# Antibody Fv design review: putative Se/S carrier protein-like domain-containing protein

The target was a bacterial putative Se/S carrier protein-like domain-containing protein.

Target (residues unprefixed): MKVPMSVLLVYSTSHALRIEKMLKEREIPCRLVPVPRHLSSDCGTCVRFAASDSEAAKEAVDQSGIEIQGIFEV

Starting Fv (heavy chain H:, light chain L:, each numbered sequentially): VH: QVQLVQSGAEVKKPGASVKVSCKASGYISKDDIINWVRQATGQGLEWMGWIFLNEDLAGYAQKFQGRVTMTRNTSISTAYMELSSLRSEDTAVYYCARLEEHSRSGYLAYWGQGTTVTVSS VL: QSVLTQPPSVSAAPGQKVTISCSGSSSEFEETGVSWYQQLPGTAPKLLIYDNSKRPSGIPDRFSGSKSGTSATLGITGLQTGDEADYYCGTLDFEDQLTYVFGGGTKLTVL

A model of the two together, with the target as the first chain:
């Protein structure tokens, strides 16, 4: 059974890199991937992590002040 | 309008280090990512790494991990690439380039003029 | 680590058309935008095409790009002797950490 995944959509690759680093420092496994075809984004790079981590990821991003487009299950 | 101006040519001996600078001017964003790319004579383009101008966050190609350090001075919009333990094989032109993005593409739209580094024994 | 494969050389006569291919090895390559760079002798690379097919301002429309699946193509029509250069494809690489990758380059000779 596949683990449900989420992607976090950003406005730039620099935001994606900053968020990836921040999540890894909080021990949230993640990686950068191309945005899935069914999603629309201003940036072709997004951060992918387990859907069960979405609340923790959102909290981390909120504390950082980095603006995101959203978090979506894929 | 964006320009990347690099420091001048360097001649070094094996075992030394070199530090090349890249000053960005024109429209400058706090999210700017400067990439370093080198090219030995008659060879292809070789990506070395990238660094943010606005914070000390960098990523390096595996080949250069342990020998390269990228830093920046945000107040003067300048990125630096330092390569240590130089060998004759490091003789190359070193370019900086700024990453731009559109849709699903990241690309190097603006390039510095290049800095020739010669490592001779 | 992703590899971008280009033919080492291509040639054609002035006025003709040439294509240069760029093949990516990873499934993520299908989702990324490819860029093409021209490097004239003794100069820095110059962006020709981004996002598979888009031209920056100042690039004439005889340069074109396309991408299908794991292959991208640069097309050059109306070849001029001034087009003699090295051509590189490039893209973001997601295989491990986010990096940038270039193809090995293609030398275009205009005969």

All structures and binding changes described here were computational predictions, not measurements.

## 1. H:L99M and L:F94Y

The H:L99M, L:F94Y variant had higher predicted affinity than the starting Fv and became the parent. L:Y94 kept phenylalanine's backbone hydrogen bond to R31 and its packing against L32, V33, P34 and T45, while adding a hydrogen bond to T45. H:M99 lost leucine's marginal contact with T13. The new hydroxyl seemed the likelier benefit, though neither swap was tested alone.

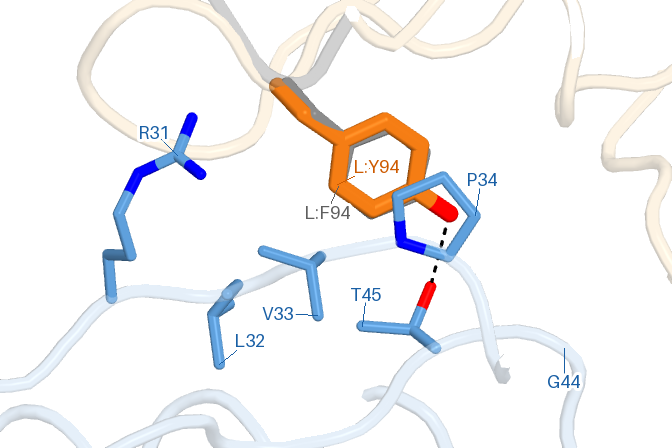
L:F94Y beside R31, L32, V33, P34 and T45, with the old side chain gray, the new one orange and target residues blue. In every panel, a dashed line is a polar contact in that particular model; the text goes by what most predictions agree on, which may be fewer bonds.

## 2. H:F52M and L:Y94I

With H:F52M and L:Y94I in place, predicted binding was worse than the parent's. Isoleucine still reached V33 and P34 but lost L32 and T45, while H:M52 traded L17 for R18. New contacts from H:L57 and H:E101 apparently could not make up for removing both aromatic rings.

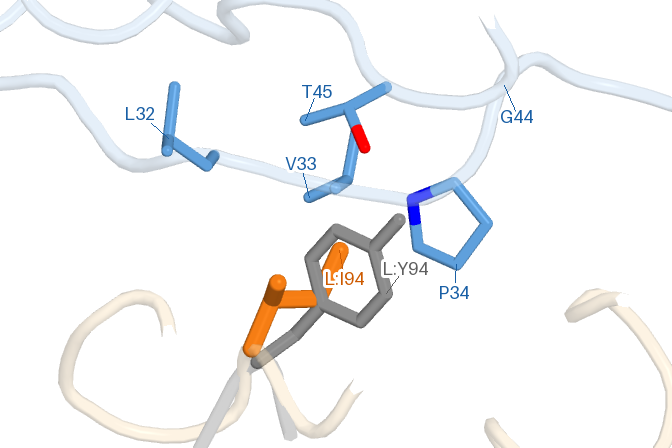
L:Y94I beside L32, V33, P34 and T45.

## 3. L:E28D and L:Y94F

The L:E28D, L:Y94F design was modelled as binding less tightly than the parent. The shorter L:D28 stayed against P34 but lost the salt bridge to R31, and L:F94 lost the T45 hydrogen bond. Packing survived, suggesting that one or both polar contacts mattered.

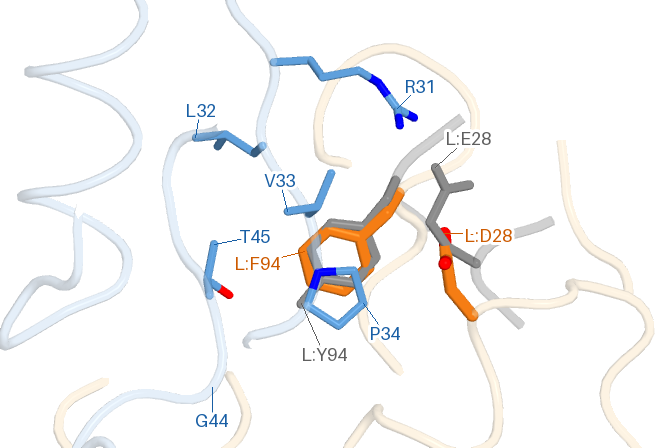
L:Y94F and L:E28D beside R31, P34 and T45.

## 4. H:R104T and L:Y94W

Predicted affinity for H:R104T with L:Y94W fell far below the parent's. H:T104 gave up arginine's hydrogen bond to the V35 backbone and only grazed G44. L:W94 kept its contacts from R31 to P34 but lost T45, perhaps because the larger ring fitted poorly. H:L57 gained contact with K21.

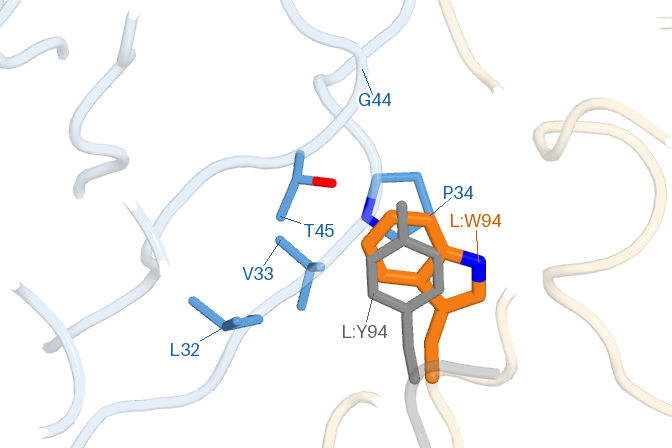
L:Y94W beside L32, V33, P34 and T45.

## 5. H:E101D and L:L98W

Compared with the parent, H:E101D with L:L98W was predicted to bind worse. H:D101 touched T13 without hydrogen bonding to it, and H:R104 lost its bond to V35. L:W98 kept L17 and L32, adding T13 packing and a T45 hydrogen bond. Those additions apparently did not offset the shortened acid or the cost of accommodating tryptophan.

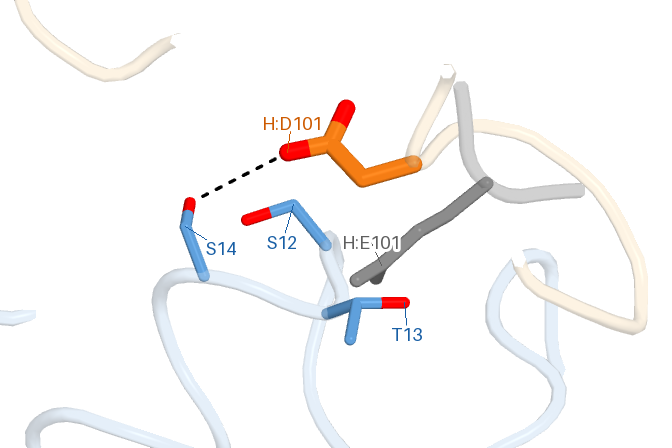
H:E101D beside S12, T13 and S14, with the old binder laid onto the new pose.

## 6. L:E31Y and L:Y94W

The L:E31Y, L:Y94W variant had much lower predicted affinity than the parent. L:Y31 still lay against P34 and R37, but a hydrogen bond replaced the R37 salt bridge. L:W94 hydrogen bonded to T45 this time, yet no longer packed against it. Lost charge pairing and poorer ring fit could both have contributed.

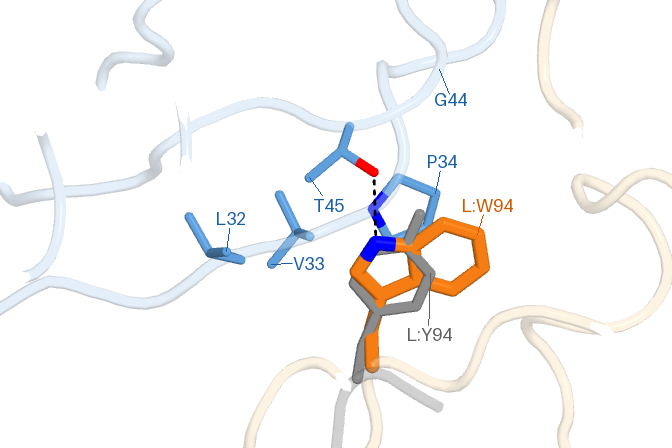
L:Y94W with L32, V33, P34, G44 and T45.

## 7. H:E55Y and L:Y94T

With H:E55Y and L:Y94T, the Fv was expected to engage the target less well than the parent did. H:Y55 stayed against R18 but could not form the salt bridge. L:T94 retained contacts from R31 to P34 and lost T45, suggesting that a hydroxyl on so short a side chain lacked the reach.

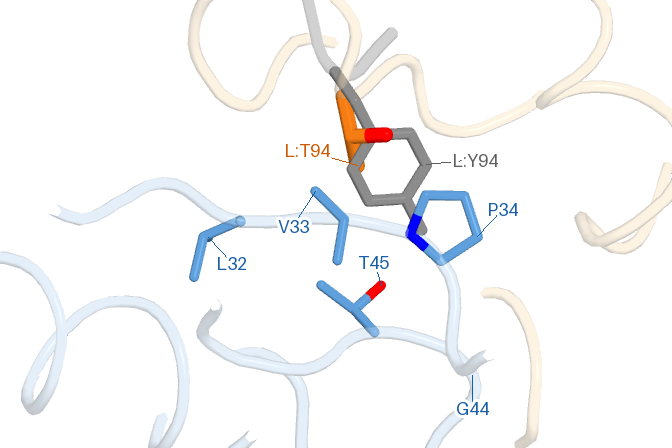
L:Y94T beside L32, V33, P34 and T45.

## 8. H:K30R and H:F52Y

The modelled complex with H:K30R and H:F52Y was less tightly bound than the parent's. Neither residue at H:30 made a lasting target contact. H:Y52 kept S14 and gained packing and a hydrogen bond with R18, but left L17. That hydrophobic contact may have been worth more, although the contacts did not settle the cause.

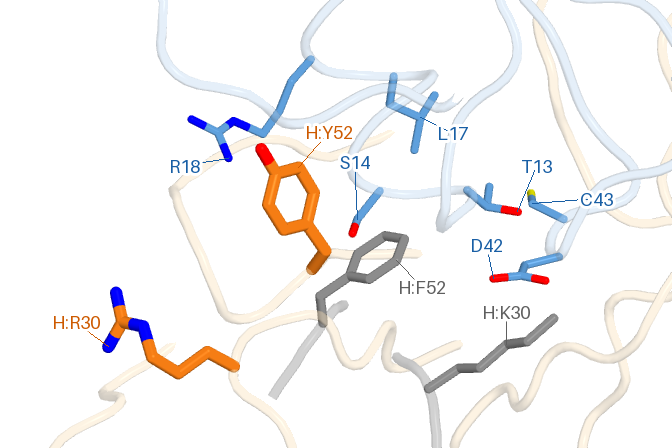
H:F52Y and H:K30R with S14, L17, R18, D42 and C43.

## 9. H:R104F and L:Y94R

H:R104F with L:Y94R sharply diminished predicted affinity relative to the parent. H:F104 exchanged the V35 bond for packing against V10, Y11 and Q69 and a backbone hydrogen bond with T45. L:R94 preserved all of tyrosine's contacts, so contacts alone did not explain the drop. Placing a charge against the nonpolar L32 to P34 stretch may have been costly.

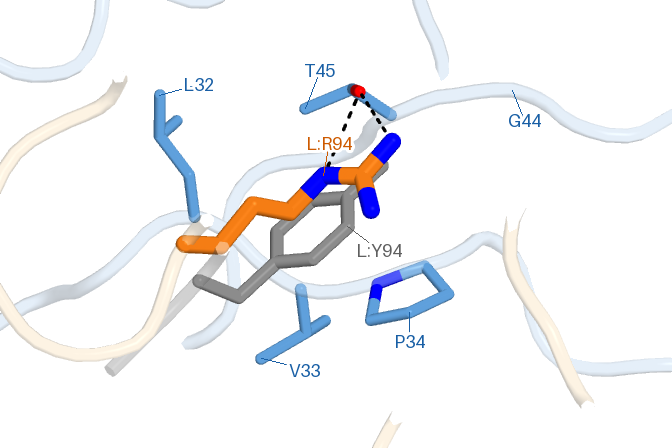
L:Y94R beside L32, V33, P34 and T45.

## 10. L:E28R and L:Y94W

Set against the parent, L:E28R with L:Y94W was predicted to bind far worse. L:R28 still touched P34, but put a positive charge near R31 where there had been a salt bridge. L:W94 lost T45. Repulsion plausibly compounded a poor tryptophan fit.

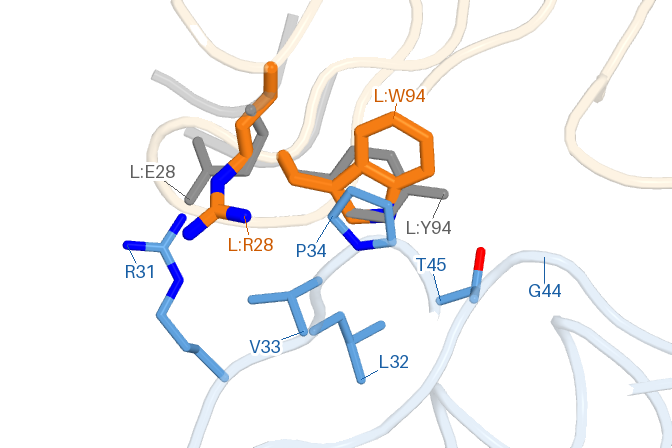
L:Y94W and L:E28R beside R31, P34 and T45.

## 11. H:F52Q and H:R104D

The H:F52Q, H:R104D variant had predicted affinity similar to the parent's and was not carried forward. H:Q52 traded L17 for R18, and H:D104 lost the V35 bond, only brushing G44. New contacts from H:L57 to R18 and H:E101 to S14 may have compensated. Neither the ring at H:52 nor the arginine at H:104 appeared indispensable.

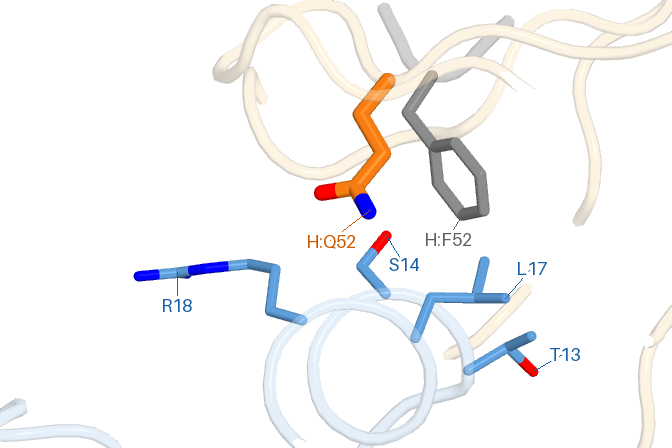
H:F52Q beside T13, S14, L17 and R18.

## 12. H:E55S and H:M99F

With H:E55S and H:M99F in place, predicted binding was better than the parent's, and this design became the new parent. H:F99 packed against T13, where methionine had made no stable contact. H:S55 lost R18, salt bridge included, while H:L57 gained R18 and K21. The rigid phenyl ring may have filled space beside the target helix.

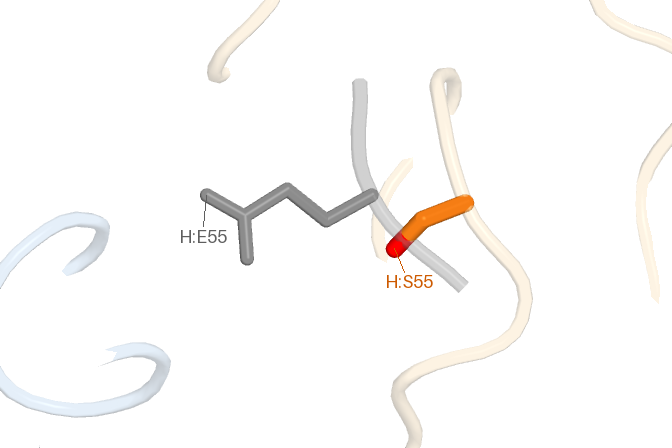
H:E55S, with the old binder laid onto the new pose and no target residue close enough to draw.

## 13. H:S55E and L:Y100F

The H:S55E, L:Y100F design was modelled as binding about as tightly as the parent, which was kept. H:E55 restored the packing and salt bridge with R18, while neither residue at L:100 steadily touched the target. This suggested that the bridge added little and that H:F99 had driven the preceding gain, although the L:100 swap prevented a clean comparison.

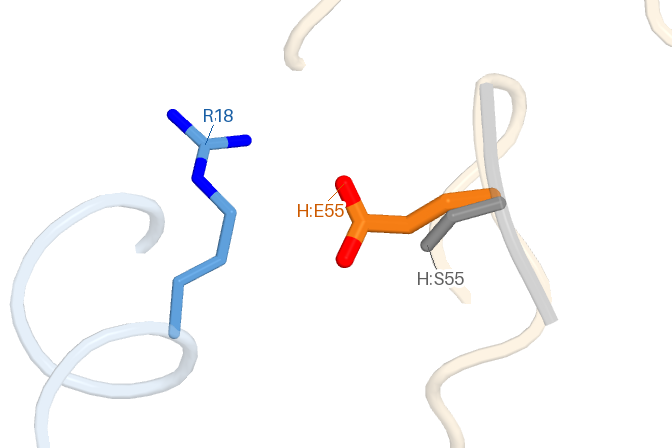
H:S55E beside R18.

## 14. L:D93F and L:Y94F

Predicted affinity declined from the parent's with L:D93F and L:Y94F. L:F94 kept its packing but lost the hydrogen bonds to both T45 and R31. L:93 had no persistent target contact before or after, though replacing its aspartate could have altered the loop's shape.

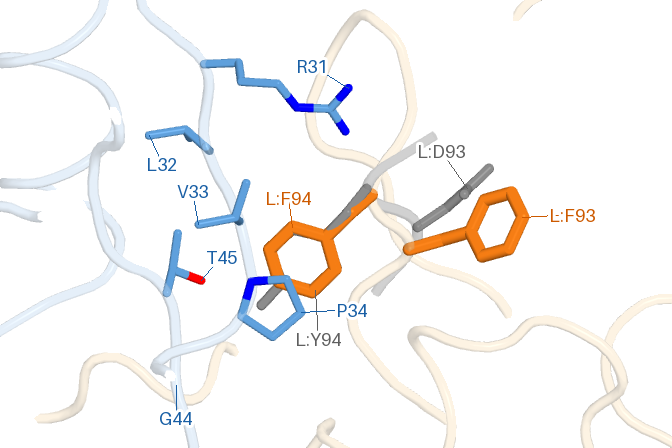
L:Y94F and L:D93F with R31, L32, V33, P34 and T45.

## 15. H:D31L and H:R104K

Judged against the parent, H:D31L with H:R104K had worse computed binding. H:L31 kept its S14 contacts and added H15, but lost the salt bridge to R18. H:K104 preserved the V35 bond and also packed against G44, leaving the missing acid as the likelier cause.

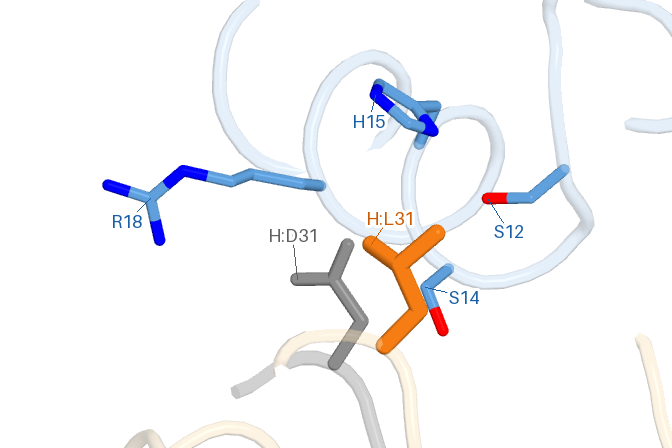
H:D31L beside S12, S14, H15 and R18.

## What the predictions favored

Design 12 was the best overall, with far better predicted binding than the start and a confidently modelled interface. It differed from the starting Fv by H:E55S, H:L99F and L:F94Y.

Final Fv: VH: QVQLVQSGAEVKKPGASVKVSCKASGYISKDDIINWVRQATGQGLEWMGWIFLNSDLAGYAQKFQGRVTMTRNTSISTAYMELSSLRSEDTAVYYCARFEEHSRSGYLAYWGQGTTVTVSS VL: QSVLTQPPSVSAAPGQKVTISCSGSSSEFEETGVSWYQQLPGTAPKLLIYDNSKRPSGIPDRFSGSKSGTSATLGITGLQTGDEADYYCGTLDYEDQLTYVFGGGTKLTVL

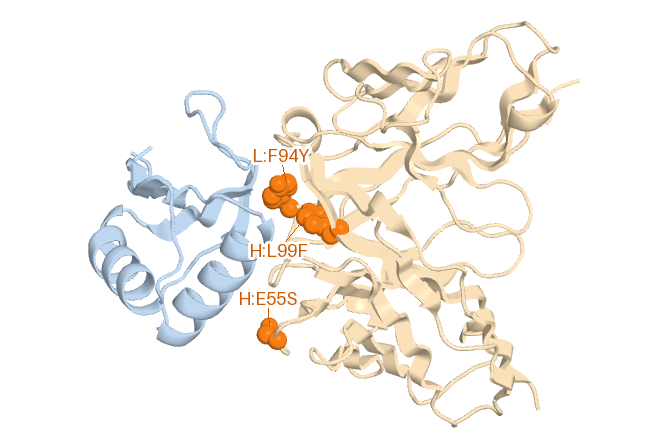
The final complex, with the target pale blue, the binder pale orange and side chains changed from the start as orange spheres.

On the light chain, the predictions favored tyrosine at L:94, whose ring covered L32 to P34 while its hydroxyl could reach T45. Every design replacing it fared worse, though always alongside another swap. They also favored glutamate at L:31, facing R37, and at L:28, although the latter's R31 salt bridge was absent from the final model.

On the heavy chain, they favored phenylalanine at H:99 and glutamate at H:101 against T13, with aspartate at H:31 pairing with R18. Hydrophobic H:I33, H:W50, H:F52 and H:L57, joined by L:L98, covered the helix from S14 to K21. H:55 accepted serine or glutamate, while tolerance at H:52 and H:104 varied with the combination.

The predictions argued against tryptophan, arginine or short side chains at L:94, a positive charge beside R31, and shortening or neutralizing the favored acids.